# A nanobody against the helix, loop and strand surface of GH25086

A negatively charged glutamate sits on a loop of the Drosophila protein GH25086, just past a short helix that presents leucine and valine side chains. With a nearby strand and the end of another helix, these form the site addressed here by a 122-residue nanobody. All structures and outcomes come from computational prediction, and real binding may differ.

Target sequence: MRTTRNYCNDKKLKNLVTFPEITIGQGKLKYIIAKVFVHDESEQSKIVIRGVPRVKYHFDVYDQLQKEASAQDLCTECLGGGQMVHDNDKKYIKIYGRLQRLGKADHLETREILRANSQYAAYNIDAESIGMDI

Starting nanobody: QVQLQESGGGSVQPGGSLTLSCAASGYTKHPYTSGWFRQAPGKENEGVAAIFNPRFRTTYADSVKGRFTISRDNAKDTVYLRMNSLKPEDTAIYYCASPGESPGSPEPKLYWGQGTQVTVSS

Co-folded model of the target and the binder:
């Protein structure tokens, strides 16, 4: 049986390591890209993608992420957002649009994060290099 | 089933170097996040290093900063821990860990390797 020393520090790193990097629904989504990090240790961080269908505002997507992270004693910083189409039948993702109020989204970074995930390795991922307001 | 297999442990003298490997298999949805943890005799498990998606952002425990380097080879699904300037206090069993989803669980789980022994002594 493993034992943990300095339970708070070890638990937070384990929580960050475990925290899901990509959670996106199906269909037309509002998406965000965000930083999740250990409170007081902002260098202990990773980048996550969240996409939710049928929500009223992009802030609702970020609010859901903040609640998810807070439950694991993790902090967040929104890096941007936009629109996404996620079509599993066609193995296709489109990433487009931007929202200046939530930060500057880099859709090419989002594409590379998705491409690095084995679930999406065979997908055609079409990302706008310059986001346009939708 | 997700499997993690560590290798590269052994005995070295102080100041020596070792490189640990953690080969992963069995993922249907492979995360690019991995961590190294260690447990020394009579001590509790502690985090050593982690590597995160994207662009392989890394973090280290203060006790190993500047001496240890974590890296990842995506083509081989293998995470490395290069350990330089080893000290007797680095003696421990080293474990790699990666998150994975369990179909019957709402929370992701950490999957662990079996561990590899590193011994630093004169």
């Amino acid at each position: 049986m493993r034992t943990t020393r300095n339970y708070c520090n070890d638990k937070k790193l384990k929580n960050l390591v475990t925290f899901p990097e990509i959670t996106i629904g199906q269909g037309k989504l509002k998406y965000i890209i965000a930083k999740v990090f250990v409170h007081d240790e902002s260098e202990q961080s990773k980048i996550v993608i969240r996409g939710v269908p049928r929500v009223k505002y992009h802030f609702d997507v970020y609010d859901q992420l903040q609640k998810e992270a807070s439950a694991q004693d993790l902090c967040t910083e929104c890096l941007g957002g936009g629109q996404m189409v996620h079509d599993n039948d066609k193995k296709y993702i489109k990433i487009y649009g931007r929202l200046q109020r939530l930060g500057k989204a880099d859709h090419l970074e989002t594409r590379e994060i998705l491409r690095a995930n084995s679930q999406y390795a065979a997908y055609n991922i079409d990302a706008e290099s310059i986001g346009m307001d939708i | 089933q997700v499997q993690l297999q560590e290798s590269g442990g052994g005995s070295v003298q102080p100041g020596g170097s070792l490189t640990l490997s953690c080969a992963a298999s069995g993922y249907t949805k492979h995360p690019y996040t991995s961590g190294w943890f260690r447990q020394a005799p009579g001590k509790e498990n502690e985090g050593v290093a982690a590597i995160f998606n994207p662009r392989f952002r890394t973090t280290y425990a203060d006790s190993v900063k500047g001496r240890f380097t974590i890296s990842r080879d995506n083509a081989k699904d293998t995470v490395y821990l290069r350990m330089n300037s080893l000290k007797p206090e680095d003696t421990a069993i080293y474990y790699c860990a990666s998150p994975g989803e369990s179909p019957g669980s709402p929370e992701p789980k950490l999957y662990w390797g079996q561990g590899t022994q590193v011994t630093v002594s004169s």

Residues are numbered sequentially along each chain, without an antibody numbering scheme. In the starting model, binder Thr33 in CDR1 hydrogen-bonds to the loop glutamate, target Glu21. CDR2 lies over target Leu16, Val17 and the Ser45–Ile47 strand, while CDR3 runs along target Lys14 to Pro20. Each variant is made from, and compared with, the working design, meaning the best one up to that point. Substitutions always refer to the binder.

## Contacts across the helix, strand and rim

F52Y is predicted to be harmful. Binder Phe52, in CDR2, rests against target Leu16, Val17, Ser45 and Lys46, whereas the tyrosine variant cannot be placed reliably on the target. The added hydroxyl may lack room or a hydrogen-bonding partner in this partly nonpolar recess.

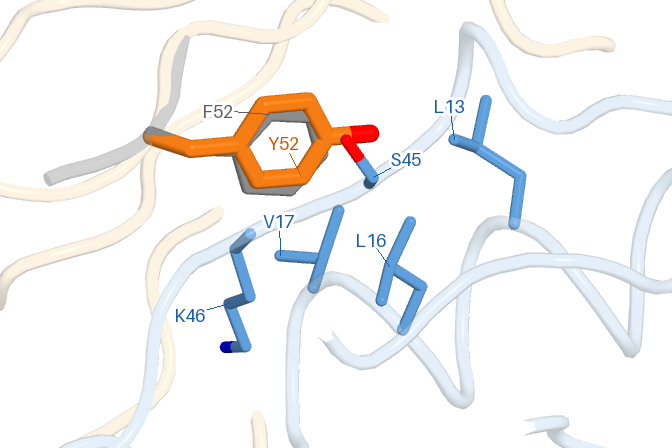
F52Y laid onto the earlier pose near target Leu16, Val17, Ser45 and Lys46, with the old side chain gray, the new one orange and target residues blue. These views use one predicted model apiece and draw its polar contacts as dashes; the text counts only contacts that most of the models share.

With K29I/L110F, predicted binding is reduced. Binder Lys29 in CDR1 hydrogen-bonds to target Gln119, which an isoleucine side chain cannot do, and Leu110 in CDR3 leans on target Lys14, where phenylalanine adds bulk. The variant has no dependable pose, and either change could be responsible.

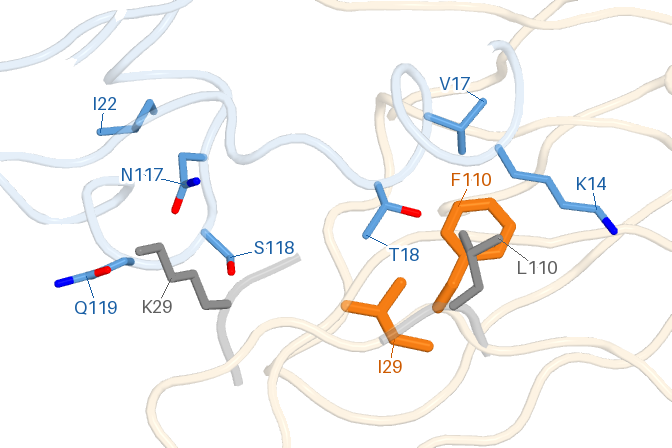
K29I/L110F laid onto the earlier pose, with target Lys14, Val17, Thr18 and Gln119.

H30N/F52L/T59E scores below the working design. Originally, the backbone of binder His30 bonds to target Ser118, and Thr59 in CDR2 touches target Gln44. The variant removes the ring at position 52 and introduces a negative charge near target Glu43. Both are plausible costs, but its placement is too uncertain to distinguish them.

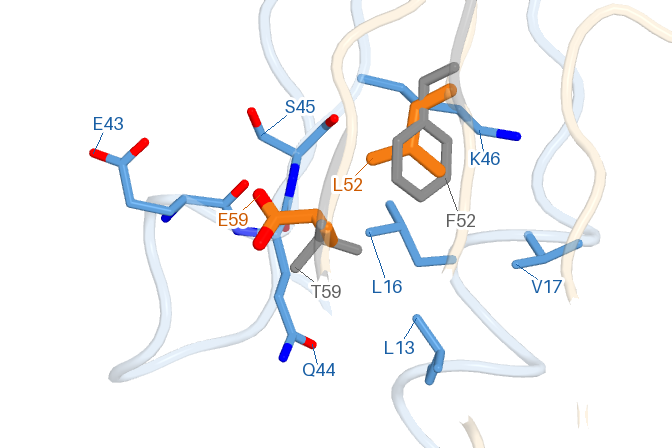
F52L and T59E laid onto the earlier pose, with target Leu16, Val17 and Glu43 to Lys46.

K29L/P108T also reduces predicted binding, leaving the pose unresolved. Leucine gives up the side-chain bond from binder Lys29 to target Gln119. Threonine replaces binder Pro108, whose ring lies against target Thr18 and Pro20 and may also stiffen CDR3. The two effects cannot be separated.

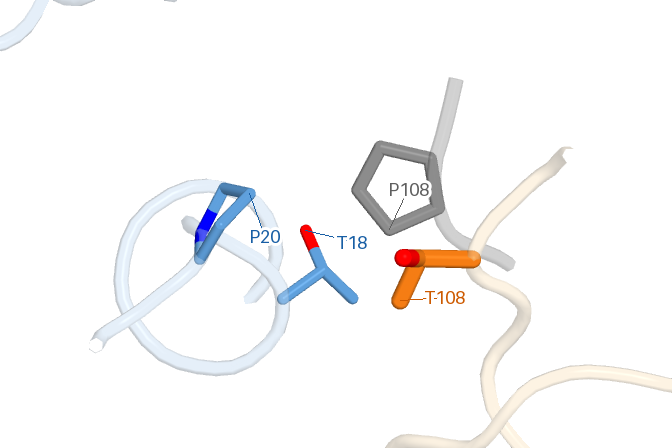
P108T beside target Thr18 and Pro20.

The single substitution T33W is predicted to be harmful. Binder Thr33 touches target Val17 and bonds to Glu21 through both backbone and side chain. With tryptophan, no trustworthy arrangement emerges, suggesting that a large ring does not fit where the small hydroxyl meets the carboxylate.

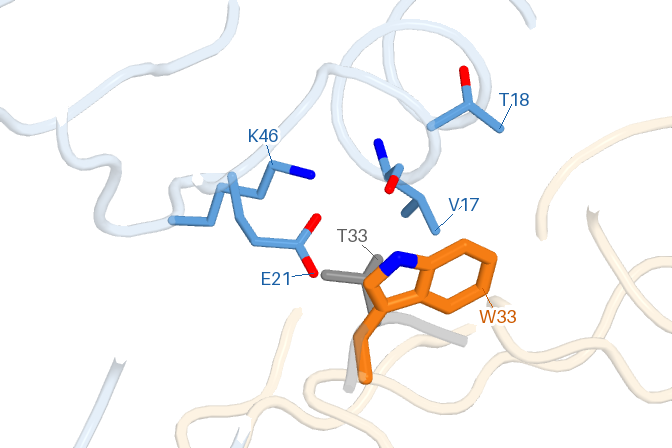
T33W among target Val17, Thr18, Glu21 and Lys46.

Predicted binding is reduced by F52Q. Glutamine puts a flexible, polar amide where the flat phenyl ring covers target Leu16 and Val17, and the model no longer settles on a binding mode. Poorer nonpolar packing is a likely cause.

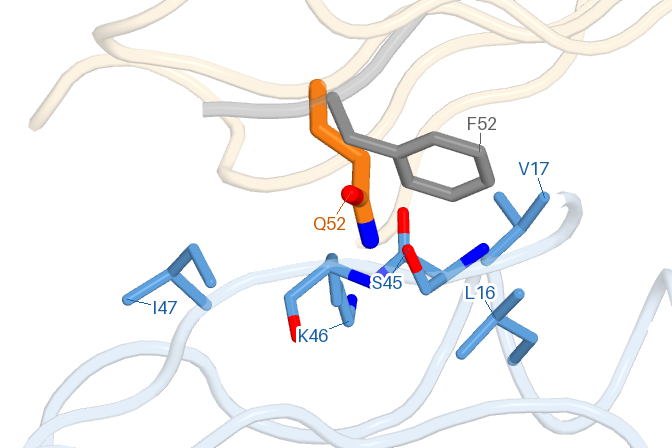
F52Q laid onto the earlier pose, with target Leu16, Val17 and Ser45 to Ile47.

Y32H/F52Y/T58S scores below the working design and has no reliable pose. Binder Tyr32 in CDR1 bonds to the backbone of target Ala116 and lies against Asn117, a reach that the shorter histidine may lack. Binder Thr58 in CDR2 only grazes target Glu43. Since F52Y is unfavorable alone, this result says little about the other substitutions.

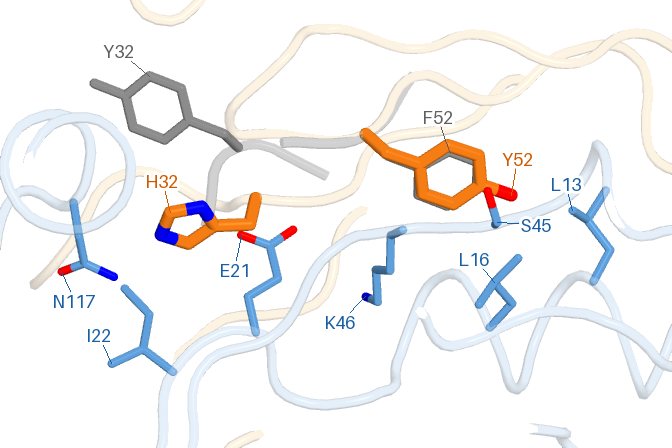
Y32H and F52Y laid onto the earlier pose, with target Leu16, Glu21, Lys46 and Asn117.

F52W is likewise predicted to be harmful, and its placement is uncertain. Tryptophan keeps an aromatic face but is larger and carries a polar ring nitrogen. Together with the other replacements at position 52, this suggests that the recess between helix and strand suits both the size and the nonpolar character of phenylalanine.

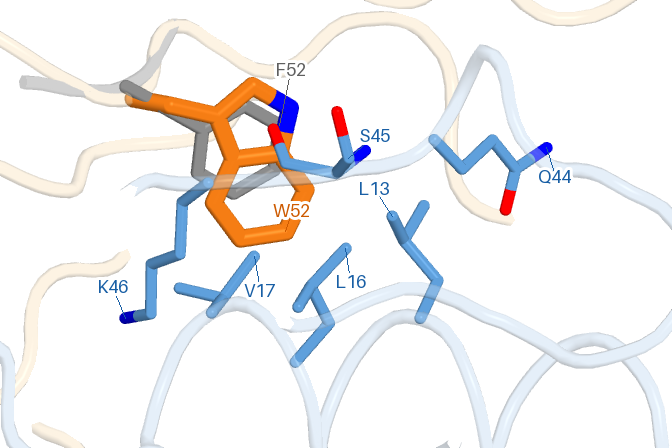
F52W laid onto the earlier pose, with target Leu13, Leu16, Val17, Ser45 and Lys46.

## CDR1 around position 33

P31T/S34V improves predicted binding and becomes the working design. Neither CDR1 position holds a steady target contact before or after, but the pose shifts. Binder framework residue Phe37 gains contact with target Val17, and binder Glu46 meets target Asp10 despite their like charges. Meanwhile, binder Lys29 stops resting on target Gln119, and binder His30 loses its bond to target Ser118. These contacts do not clearly explain the gain, which may come from altered loop shape or internal packing.

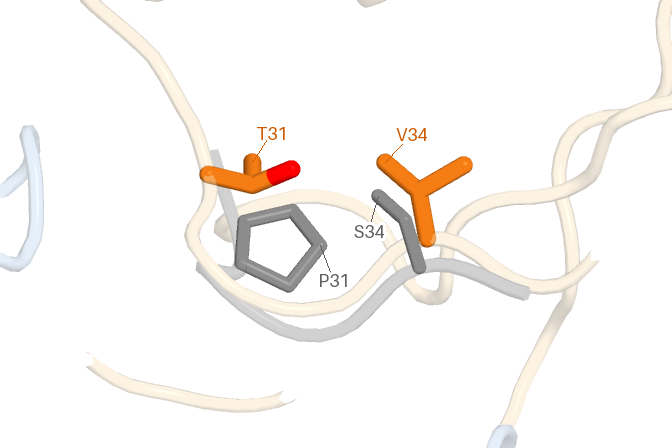
P31T/S34V, with no target residue close enough to be drawn.

T33R/G35L scores far below the new working design, with no credible pose. Arginine could in principle pair with target Glu21, but it is much longer than threonine and would also lie near target Lys46. Binder Gly35 just brushes target Val17, so a leucine there could add crowding. Neither explanation is tested separately.

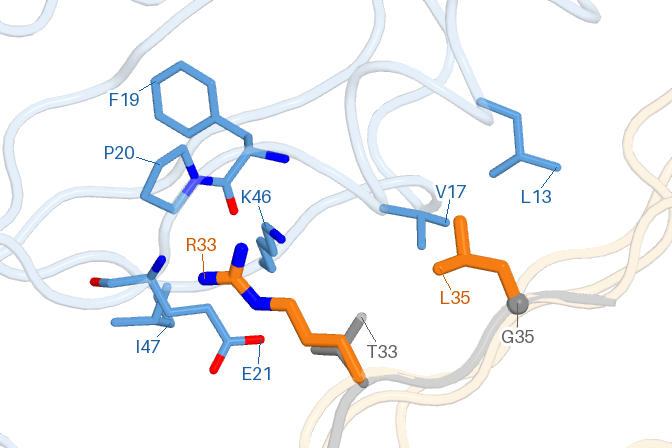
T33R/G35L laid onto the earlier pose, with target Val17, Glu21 and Lys46.

T33S is predicted to be harmless, scoring about level with the working design, and is not kept at this step. Serine retains the hydrogen bond to target Glu21, loses the contact with Val17 and adds a bond to Lys46. The hydroxyl therefore seems to matter more than threonine's methyl group.

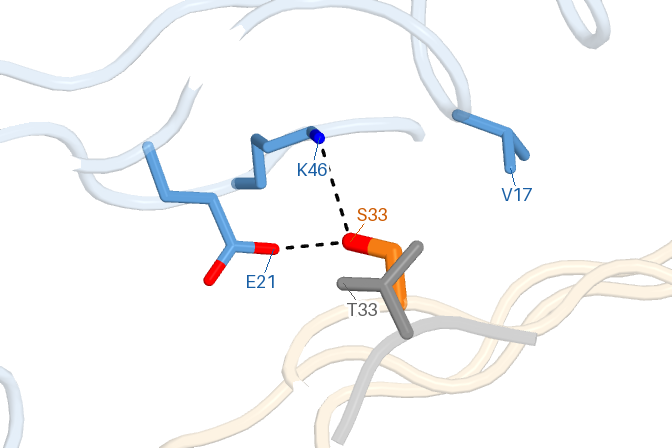
T33S beside target Val17, Glu21 and Lys46.

## CDR3 and its neighbors along the target loop

Predicted binding is reduced with P103Q. Binder Pro103 in CDR3 contacts target Gln119, whereas the glutamine lies against Glu21 instead. Elsewhere, binder Tyr32 loses its packing with target Ala116, and binder Thr59 gains a bond to the backbone of target Glu43. The proline may help hold the binder against the rim of the site.

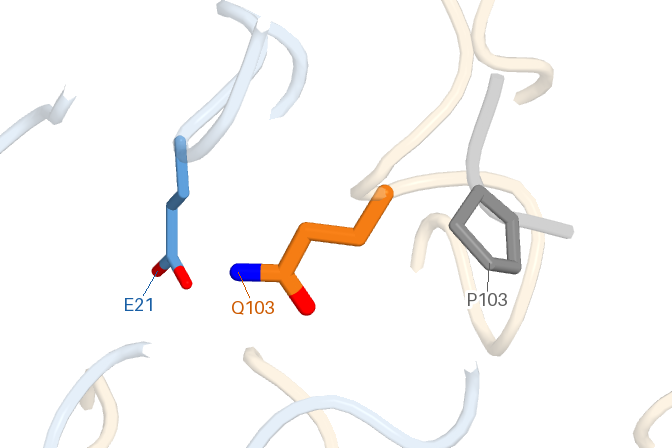
P103Q near target Glu21, with the old binder laid onto the new pose.

R55H/P108E is predicted to be very harmful, and the complex cannot be modelled with confidence. Binder Arg55 in CDR2 makes only a marginal contact with target Glu109, while binder Pro108 rests on target Pro20. Glutamate would replace that nonpolar contact with a charge, and histidine may weaken attraction to Glu109. Their individual shares are unknown.

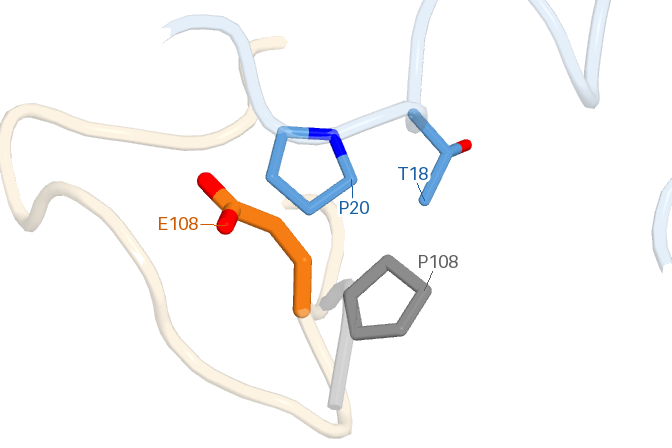
P108E beside target Thr18 and Pro20.

N53D/L110T leaves predicted binding essentially unchanged and is not retained. Position 53 in CDR2 has no steady target contact as either residue. Binder Leu110 touches target Lys14 and Thr18, and the smaller threonine keeps only Thr18, while binder Gly47 gains a backbone-to-backbone bond with target Asp10. The contact between position 110 and Lys14 may thus be dispensable, or compensated here.

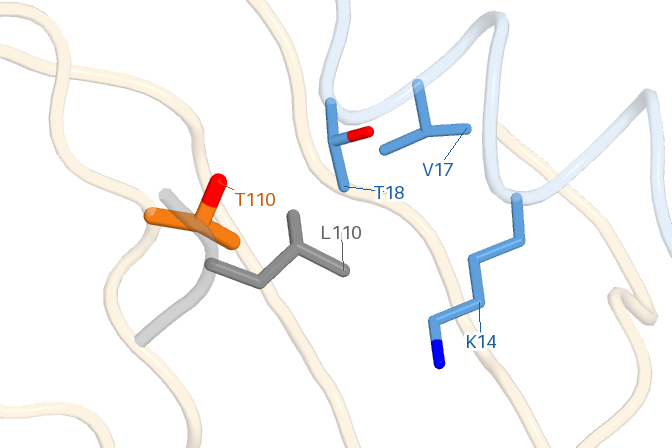
L110T beside target Lys14, Val17 and Thr18.

For T33Y/T59R/L110S, predicted binding is greatly reduced and the pose is indeterminate. The variant enlarges the residue facing target Glu21, puts a long cation against target Gln44 and shrinks the side chain that meets target Lys14 and Thr18. Crowding by tyrosine would agree with the T33W result, although it is not isolated here.

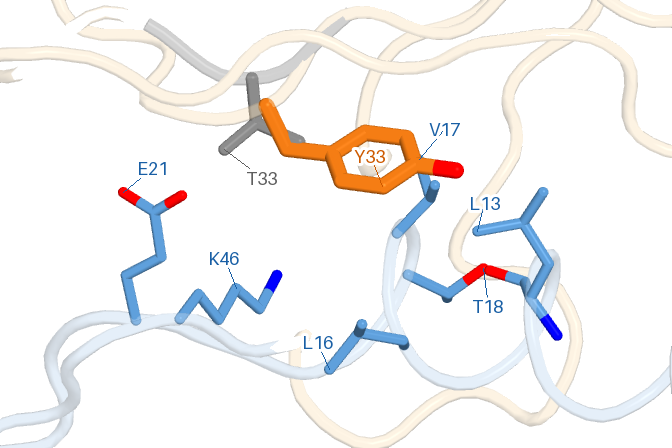
T33Y laid onto the earlier pose, with target Val17, Thr18, Glu21 and Lys46.

T33S/R57N/P99N scores above the working design and replaces it. In CDR2, binder Arg57 has no steady contact by this stage, whereas Asn57 bonds to the backbones of target Glu43 and Ser45 and to the Ser45 side chain. In CDR3, binder Pro99 only skims target Val17 and Thr18, whereas Asn99 lies against Thr18 and bonds to Glu21 and the backbones of Val17 and Phe19. Binder Ser33 touches target Val17 and bonds to Glu21 and Lys46.

The framework also adjusts: binder Phe37 trades target Val17 for Leu13, and binder Asn45 and Gly47 bond to target Lys14 and Asp10, respectively. A short amide can both donate and accept hydrogen bonds, which suits exposed backbone. Because T33S alone is neutral, the asparagines are the likelier source of the gain, but neither is tested on its own.

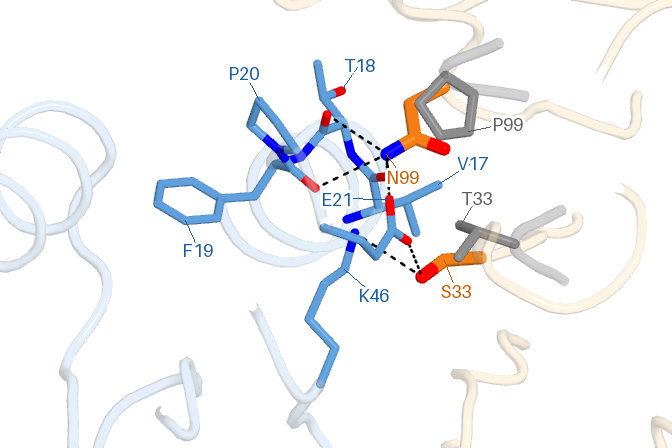
P99N and T33S with target Val17 to Glu21 and Lys46.

S33P is predicted to be harmful. Binder Ser33 bonds to target Glu21 and Lys46 and touches Val17, while proline merely rests against Glu21. Proline has neither a hydroxyl nor a backbone NH, which probably accounts for the lost bonds. A new salt bridge between binder Lys65 and target Glu43 does not make up the difference, and binder Asn45 and Arg55 also lose contacts.

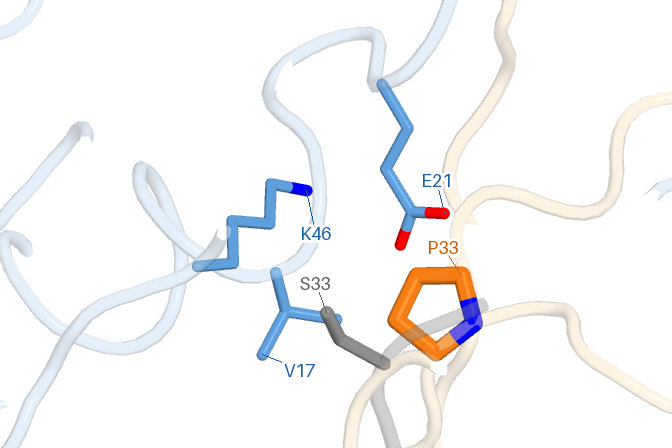
S33P beside target Val17, Glu21 and Lys46.

L110P is predicted to be helpful and is carried forward. Binder Leu110 touches target Lys14, Val17 and Thr18 at this point, and proline keeps only Thr18. Binder Asn99 gains packing with target Phe19, but binder Ser33 loses its contacts with target Val17 and Lys46, and binder Asn45 its bond to target Lys14. The contacts alone do not explain the improvement. Proline may steady the base of CDR3 in a way that the other residues tried there do not.

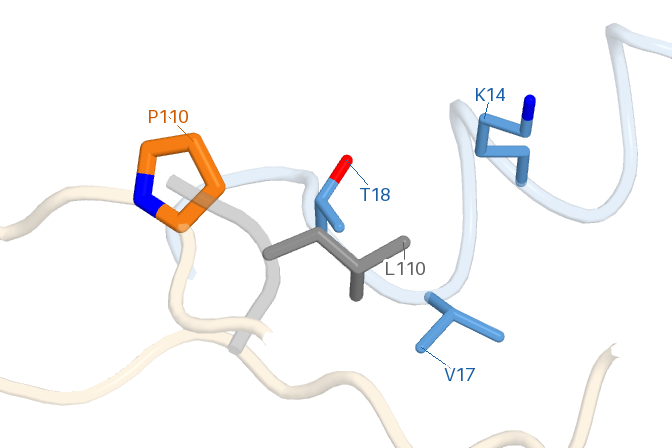
L110P beside target Lys14, Val17 and Thr18.

## The assembled interface

The best design overall carries P31T/T33S/S34V/R57N/P99N/L110P. It scores far above the starting nanobody, although its predicted interface is only moderately confident.

Final nanobody: QVQLQESGGGSVQPGGSLTLSCAASGYTKHTYSVGWFRQAPGKENEGVAAIFNPRFNTTYADSVKGRFTISRDNAKDTVYLRMNSLKPEDTAIYYCASNGESPGSPEPKPYWGQGTQVTVSS

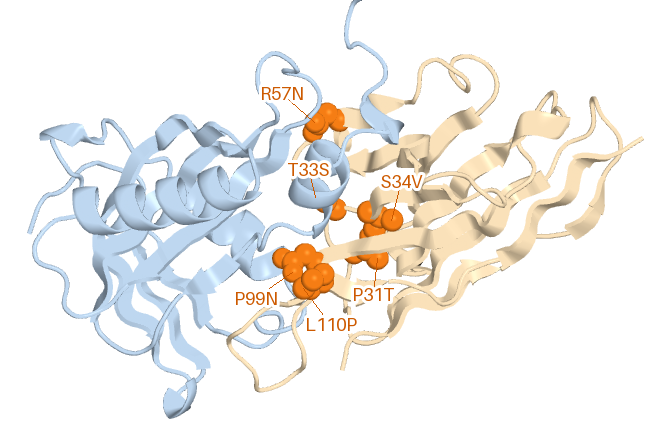
The final complex, with the target pale blue, the binder pale orange and side chains that differ from the start as orange spheres.

The predictions favor phenylalanine at binder position 52, filling the recess formed by target Leu16, Val17 and Gln44 to Lys46. At position 33 they favor serine or threonine, small residues able to hydrogen-bond to target Glu21. Short amides appear well suited to positions 57 and 99, where they meet the backbone of target Glu43 and Ser45 and of Phe19, respectively, though this evidence comes from a combined variant.

Around this center, the favored design places binder Pro108 and Pro110 against target Pro20 and Thr18, and binder Pro54 against target Ile47 and Ile113. Framework residues Phe37 and Trp112 cover target Leu13 and Lys14, while binder Tyr27 and Tyr32 reach target Ser118 and Asn117. The pairing of binder Thr31 and Val34 is also favored, apparently through an indirect effect.

The predictions argue against larger or more polar replacements for binder Phe52, bulky residues or proline at position 33, and glutamine in place of Pro103. Replacing Pro108 with a polar or charged residue also looks unfavorable, though it is tested only alongside other substitutions.